The target is a NERD domain-containing protein from Actinoplanes: MPDSRGRWRPFRREATKVRELPSLGPAWHIVDWTPPRDFDEPIADRFLAIGPGGVFSVLVVAHGRTRVLLAGDVIQSEGKRYTYVHEARRSAQEVSRQFSTVIGHNVPVTAVLVLDGDGVISVHGLPKDCLVATGPELDRLLLATGARISAGTAGKLARAARWLPRPGVPPS

The starting binder is a nanobody, numbered sequentially along its chain: QVQLQESGGGLVQAGGSLRLSCAASGSISGLNFMTWYRQAPGKQREWVATMFNSGSTTYASSVEGRFTLSRDNAKNTVYLQMNSLKPEDTAVYYCNLYLLRGEYWGQGTQVTVSS

The predicted pose of the binder on its target:
């Protein structure tokens, strides 16, 4: 049910629809990146998208019908300021560190923040070093990143990603 | 609300250069990314190059090293510098601007490269 104050809380089934990217074709891989424990409720979904454009760490924020102001690194709604841009960057940096350790060389990871909802988004500047999309435009954004790695390399990275610890998972 | 005006196409001999412009009627401060596509007669539309808000650029392998993207925010304009043109570059070139919750297309500009 809707929360009239303070929290964006979609059902999980709604959040997983953003990761359903049928336009991307078989060279792209979606890897679940949600933590097994619920430590951070405003974030609706987390996943990696790995394909010819590289490795993308995607953070999905569901804003429902709430109006959202995006001004550089700041997301503001109903008088509250949110740090999702920084969270997306931090997540991408951590994935890059983990990949680089396993692979043995630097694996760049691009931060992507998705604002998913029907509310108006007012944009007064986009952040640096973090791509921003709505749910419906995520596939076009990913396809626009070009073809920097082969389908074979993307597949190997996707398989490696499945070994990496998820956020908030203690090391085994 | 945003209208795109493409210019800079024309006829050029192989080895020559052209600079395409894509001028927006309003601010591109909310530009998420912009993409050039091209379409030759009887062929599918082909991705050419993308510039992201960060300034990062990517290019199709067929044009990398020959084509360069740039932008001028004060003029609300993005550019595609095309050098060392080949007959295979002959196409209508389309500018696509992707503002968050707003996608805009130009009407296209013809580039013809004669041998």

Every structure and every change in binding here is a computational prediction, unconfirmed by measurement.

Our first mutant is Ser54→Gly, and its predicted affinity is higher. In CDR2, the serine only grazes target Asp129, and glycine stays at the fringe, near Lys128 and Asp129. The benefit may be indirect: binder Ser29 gains a backbone hydrogen bond to target Leu126, while binder Tyr98 and Leu100 pick up target Ala144 and Leu126, respectively. This becomes the parent, the design we mutate next.

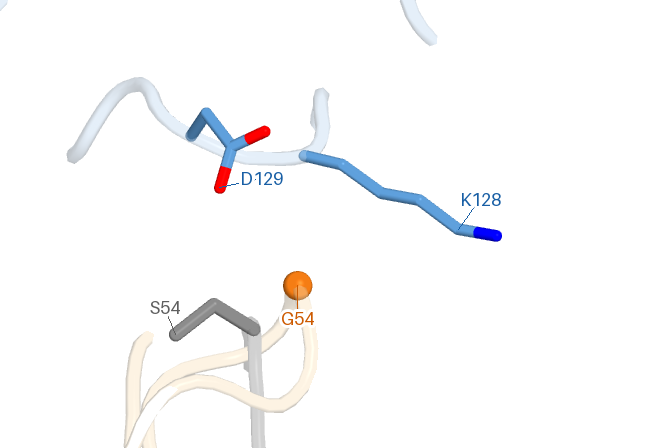
Ser54→Gly near target Lys128 and Asp129, with the old side chain gray, the new residue orange and the target blue. Dashes in these pictures mark polar contacts in a single prediction; a bond that most other predictions lack is treated as absent in the text.

Leu31→Phe with Arg101→Gly is computed to be unfavorable. Either CDR1 residue just brushes target Leu126. In CDR3, glycine keeps the backbone hydrogen bond to target Glu137 but gives up arginine's packing against Ile121 and Thr134. Binder Tyr98 also loses contacts. We cannot apportion the blame, and the parent stays.

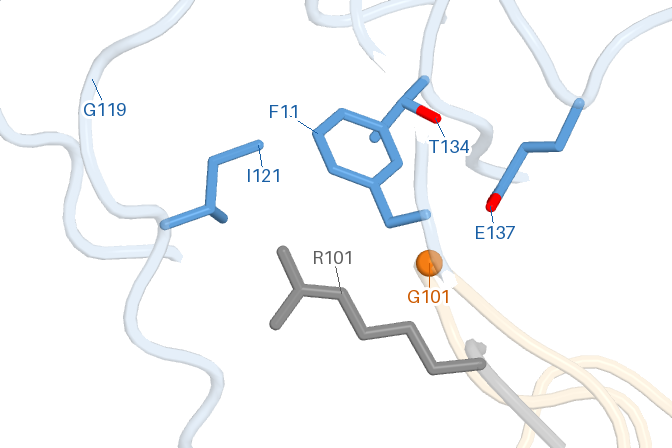
Arg101→Gly beside target Ile121, Thr134 and Glu137.

Gly30→Pro, Tyr98→Asp and Arg101→Met together are predicted to destabilize the complex greatly. No reliable pose emerges, so we reason from the parent, where binder Tyr98 lies against target Arg140, Leu141 and Ala144. Aspartate may suit that partly nonpolar patch poorly, or proline may strain CDR1. None is kept.

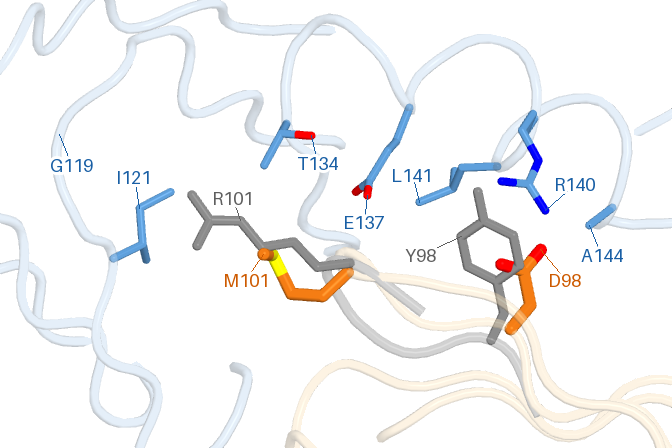
Tyr98→Asp and Arg101→Met laid onto the parent's pose, near target Ile121, Thr134, Arg140 and Leu141.

With Tyr98→Arg and Arg101→Gly, predicted affinity is higher. Of tyrosine's packing partners, arginine retains only target Leu141, and it sits near the like charge of target Arg140. Glycine again keeps just its backbone bond to target Glu137. These local contacts hardly explain a gain, though binder Ser29 adds a hydrogen bond to the backbone of target Val123. Both mutations go forward.

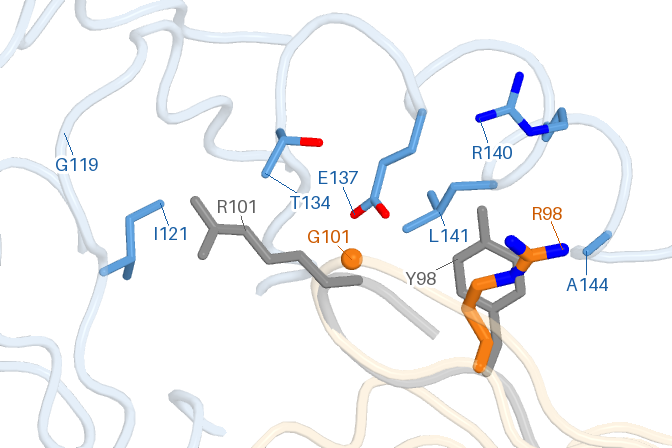
Tyr98→Arg and Arg101→Gly with target Thr134, Glu137, Arg140 and Leu141.

Asn32→Leu plus Arg98→Ala is computed to be strongly unfavorable, and the binder cannot be placed with confidence. The parent's Asn32 hydrogen-bonds to the backbone of target Val132, which a leucine side chain cannot do, and alanine probably falls short of target Leu141. Either loss could matter, and we keep the parent.

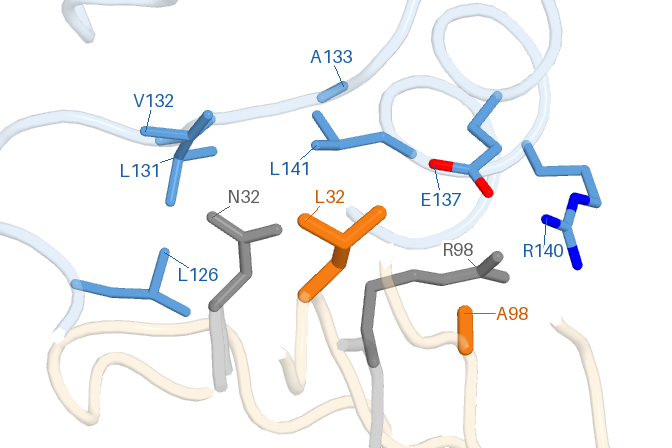
Asn32→Leu and Arg98→Ala with target Leu126, Leu131, Val132 and Leu141.

Predicted affinity is much lower for Arg98→Tyr with Leu100→Arg. The tyrosine hydrogen-bonds to target Arg140. Position 100 leaves a nonpolar patch of target Leu126, Val132 and Ala133 for Ile121 and Thr134, plausibly because a charge is costly to bury. Binder Ser29 loses its hydrogen bonds as well, and the pair is dropped.

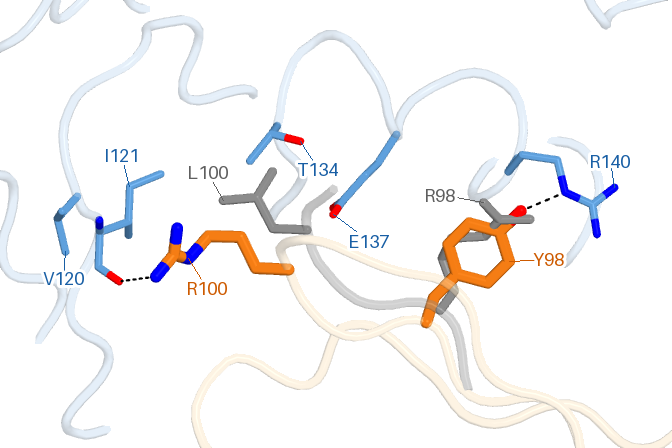
Leu100→Arg and Arg98→Tyr near target Ile121, Thr134 and Arg140, with the parent laid onto the new pose.

Thr58→Asn with Gly102→Tyr leaves predicted affinity essentially unchanged. Asparagine still rests against target Arg148 and adds a hydrogen bond to the backbone of Thr145, while tyrosine forfeits glycine's backbone bond to target Glu137. Gains and losses may cancel, and the parent stands.

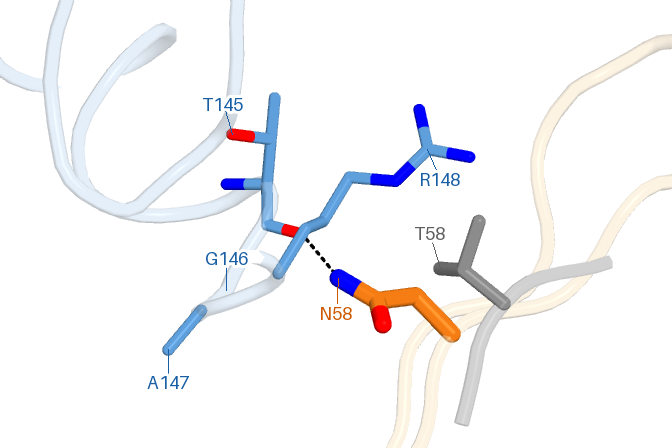
Thr58→Asn beside target Thr145 through Arg148.

The combination of Leu31→Phe, Thr50→Ile and Gly54→Asp is predicted to stabilize the complex. Phenylalanine remains peripheral, but isoleucine settles against target Thr145, which threonine scarcely reached. Aspartate contacts target Asp129 despite their shared charge, and next door, binder Asn53 gains hydrogen bonds to the backbone of target Asp129 and Cys130. A better-seated CDR2 may outweigh some lost CDR1 contacts. All three enter the parent.

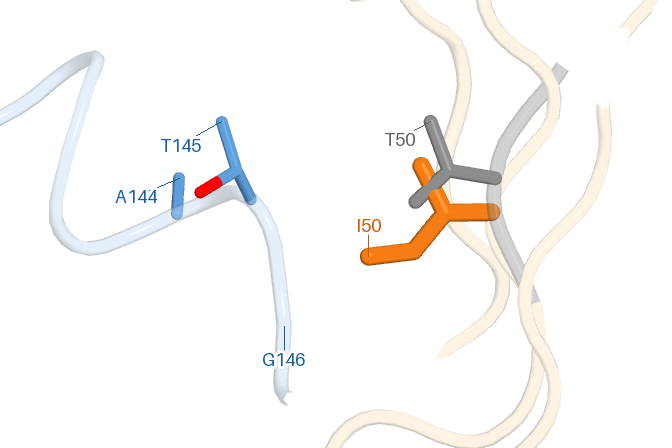
Thr50→Ile near target Ala144, Thr145 and Gly146.

Now take Arg98→Tyr alone: predicted affinity is much lower. Both side chains touch target Leu141, so the local contact doesn't explain it. Farther off, binder Phe33 loses target Leu131, and binder Asn53 loses target Lys128 and Asp129, suggesting that position 98 affects how the whole nanobody sits. Arginine stays.

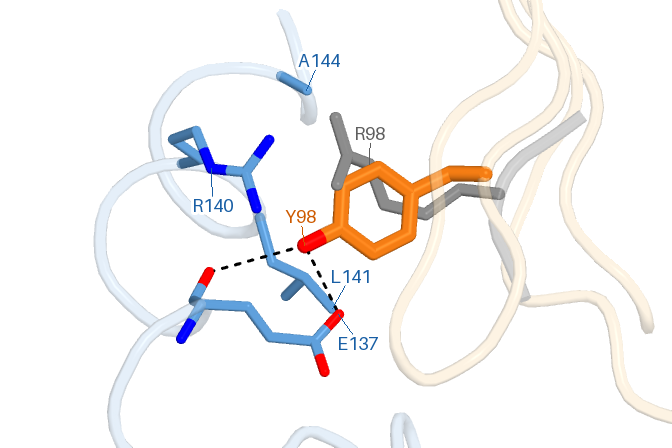
Arg98→Tyr among target Glu137, Arg140, Leu141 and Ala144.

The mutant carrying Gly30→Tyr, Phe31→Trp and Asn53→Tyr is computed to be highly unfavorable. Binder Tyr30 finds new packing on target Val123, Gly125 and Leu126, while tryptophan stays marginal. Position 53, however, loses its hydrogen bonds to the backbone of target Pro127, Asp129 and Cys130, and binder Ser29 loses its bond too. Added bulk apparently cannot replace them, so the parent remains.

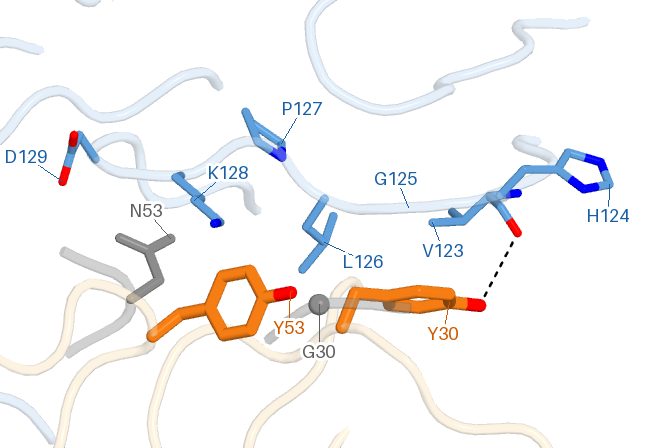
Asn53→Tyr and Gly30→Tyr along target Val123 through Asp129.

Gly30→Met with Asn53→Phe is predicted to destabilize the complex severely. Methionine reaches target Val123 and Gly125, and phenylalanine lies across target Asp129, Cys130 and Leu131. Yet the same hydrogen bonds vanish, again suggesting that this loop's exposed backbone needs polar partners. Position 30 changes in both mutants, so it may share the blame. Neither mutation is retained.

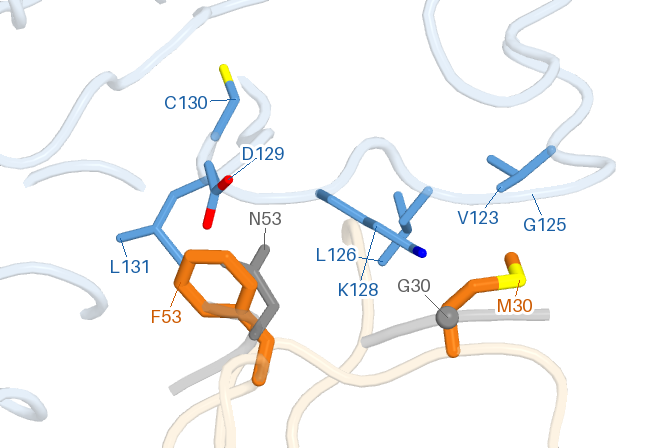
Asn53→Phe and Gly30→Met with target Val123, Gly125, Asp129 and Leu131.

For Ser29→Leu, Thr58→Trp and Leu100→Arg, predicted affinity is far lower, with no trustworthy pose. In the parent, Ser29 and Thr58 hydrogen-bond to target Leu126 and Arg148, respectively, and binder Leu100 nestles among target Val123, Val132, Ala133 and Thr134. Any of these sites could be disturbed, and we discard the mutant.

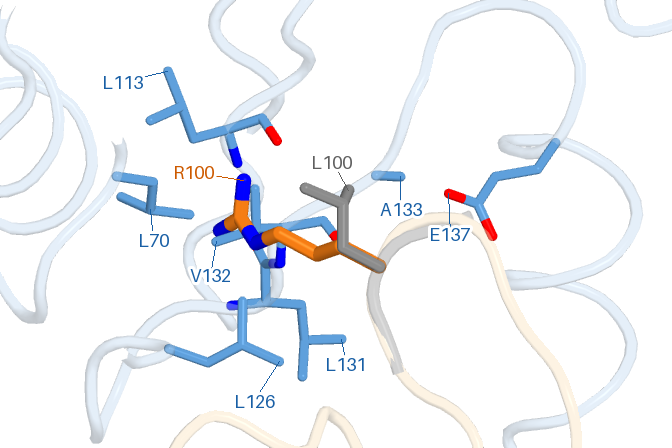
Leu100→Arg laid onto the parent's pose, near target Leu126, Val132 and Ala133.

Ser56→Leu with Leu100→Ile is computed to be roughly neutral. The new leucine leans on target Arg148, which serine only skimmed. Isoleucine keeps the old partners of position 100 and adds target Ile121 and Leu126. That patch seems to accept either aliphatic shape, but the extra contacts bring no clear gain, and the parent is unchanged.

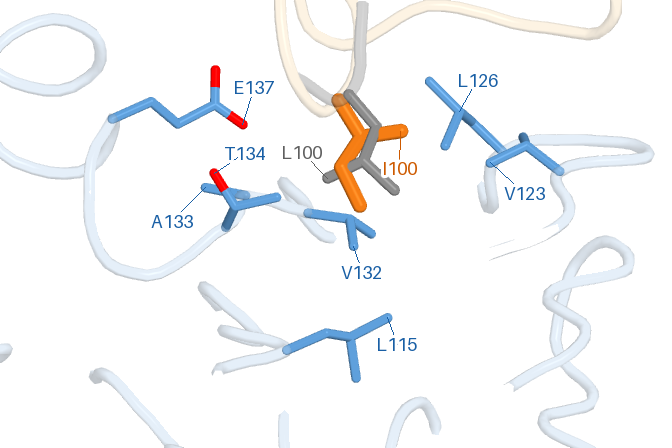
Leu100→Ile among target Val123, Leu126, Val132, Ala133 and Thr134.

Pairing Leu100→Arg with Gly101→Ser is predicted to destabilize the complex sharply, leaving the pose uncertain. Serine might disturb glycine's backbone bond to target Glu137. Every mutant with arginine at 100 has fared badly, which points to a charge misplaced on a nonpolar patch, although none isolates it. We keep the parent.

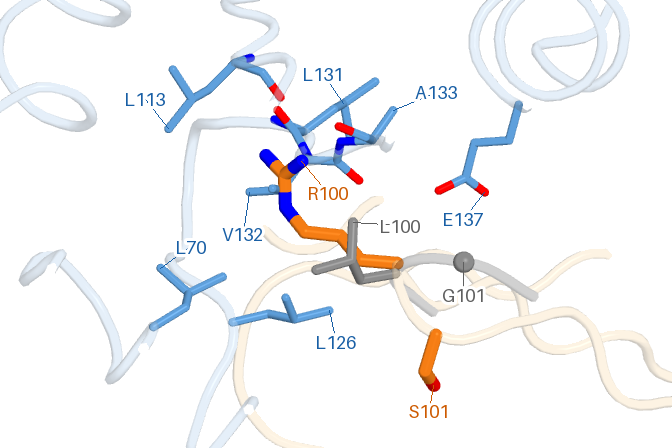
Leu100→Arg and Gly101→Ser laid onto the parent's pose, near target Val132, Ala133 and Glu137.

Phe33→Ile by itself is computed to be very unfavorable, and gives no dependable pose. The parent's CDR1 ring spans target Leu131, Leu141, Ala144 and Thr145. Isoleucine is also hydrophobic, so the ring's size and flat shape are probably what count. Phenylalanine stays.

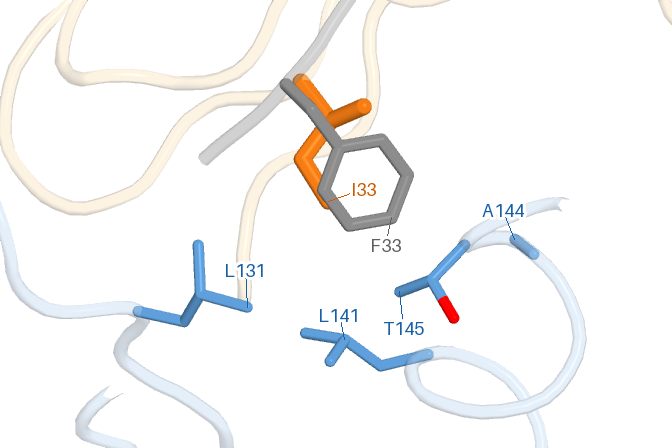
Phe33→Ile laid onto the parent's pose, among target Leu131, Leu141, Ala144 and Thr145.

With Phe31→Leu and Ile50→Thr, predicted affinity is much lower. Position 31 remains at the edge, threonine gives up the close fit to target Thr145, and binder Leu100 loses target Thr134. The contacts suggest that position 50 matters more, but the two change together. The parent keeps both of its residues.

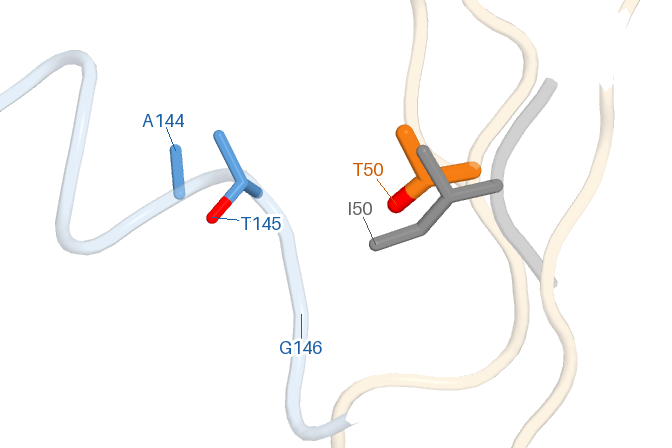
Ile50→Thr near target Ala144, Thr145 and Gly146.

Ser29→Asp with Phe52→Leu is predicted to destabilize the complex greatly. Aspartate loses the backbone hydrogen bond to target Leu126, and the smaller leucine no longer covers target Thr145. Binder Phe33 also slips off target Leu131. Either mutation could be responsible, and neither is kept.

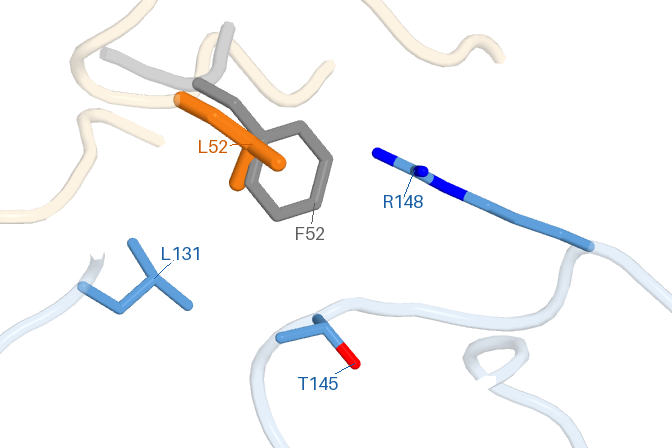
Phe52→Leu with target Leu131, Thr145 and Arg148.

The best design overall therefore carries Leu31→Phe, Thr50→Ile, Ser54→Asp, Tyr98→Arg and Arg101→Gly. Its interface is confidently modelled, and its predicted affinity is far higher than at the start.

Here is its sequence: QVQLQESGGGLVQAGGSLRLSCAASGSISGFNFMTWYRQAPGKQREWVAIMFNDGSTTYASSVEGRFTLSRDNAKNTVYLQMNSLKPEDTAVYYCNLRLLGGEYWGQGTQVTVSS

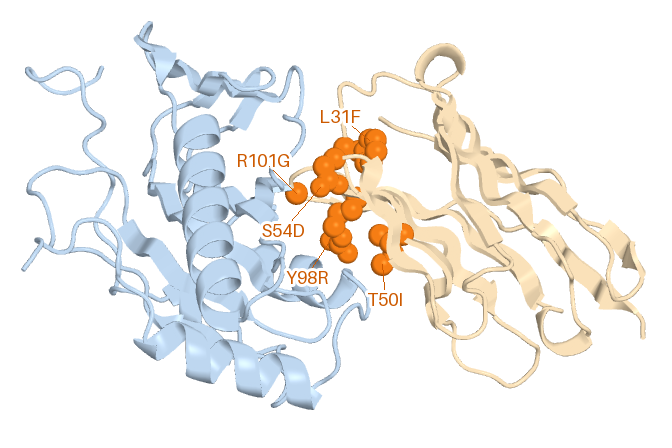
The final complex, with the target pale blue, the binder pale orange and the changed side chains as orange spheres.

So what does this target want? The predictions favor a binder with an aromatic ring at 33 between target Leu131 and Leu141, an aliphatic side chain at 100 against target Val123 and Val132, and hydrophobic Ile50 and Phe52 over target Thr145. Around these, they favor hydrogen bonds from binder Ser29, Asn32 and Asn53 to the target's backbone. With glycine at binder position 101, they prefer arginine to tyrosine at 98, despite the nearby positive charge.

They argue against replacing the binder's ring at 33 with isoleucine. Less directly, since these mutations come only in combinations, they disfavor arginine at 100, bulky residues at 30 and 53, and trading hydrogen bonds to the target's backbone for extra packing.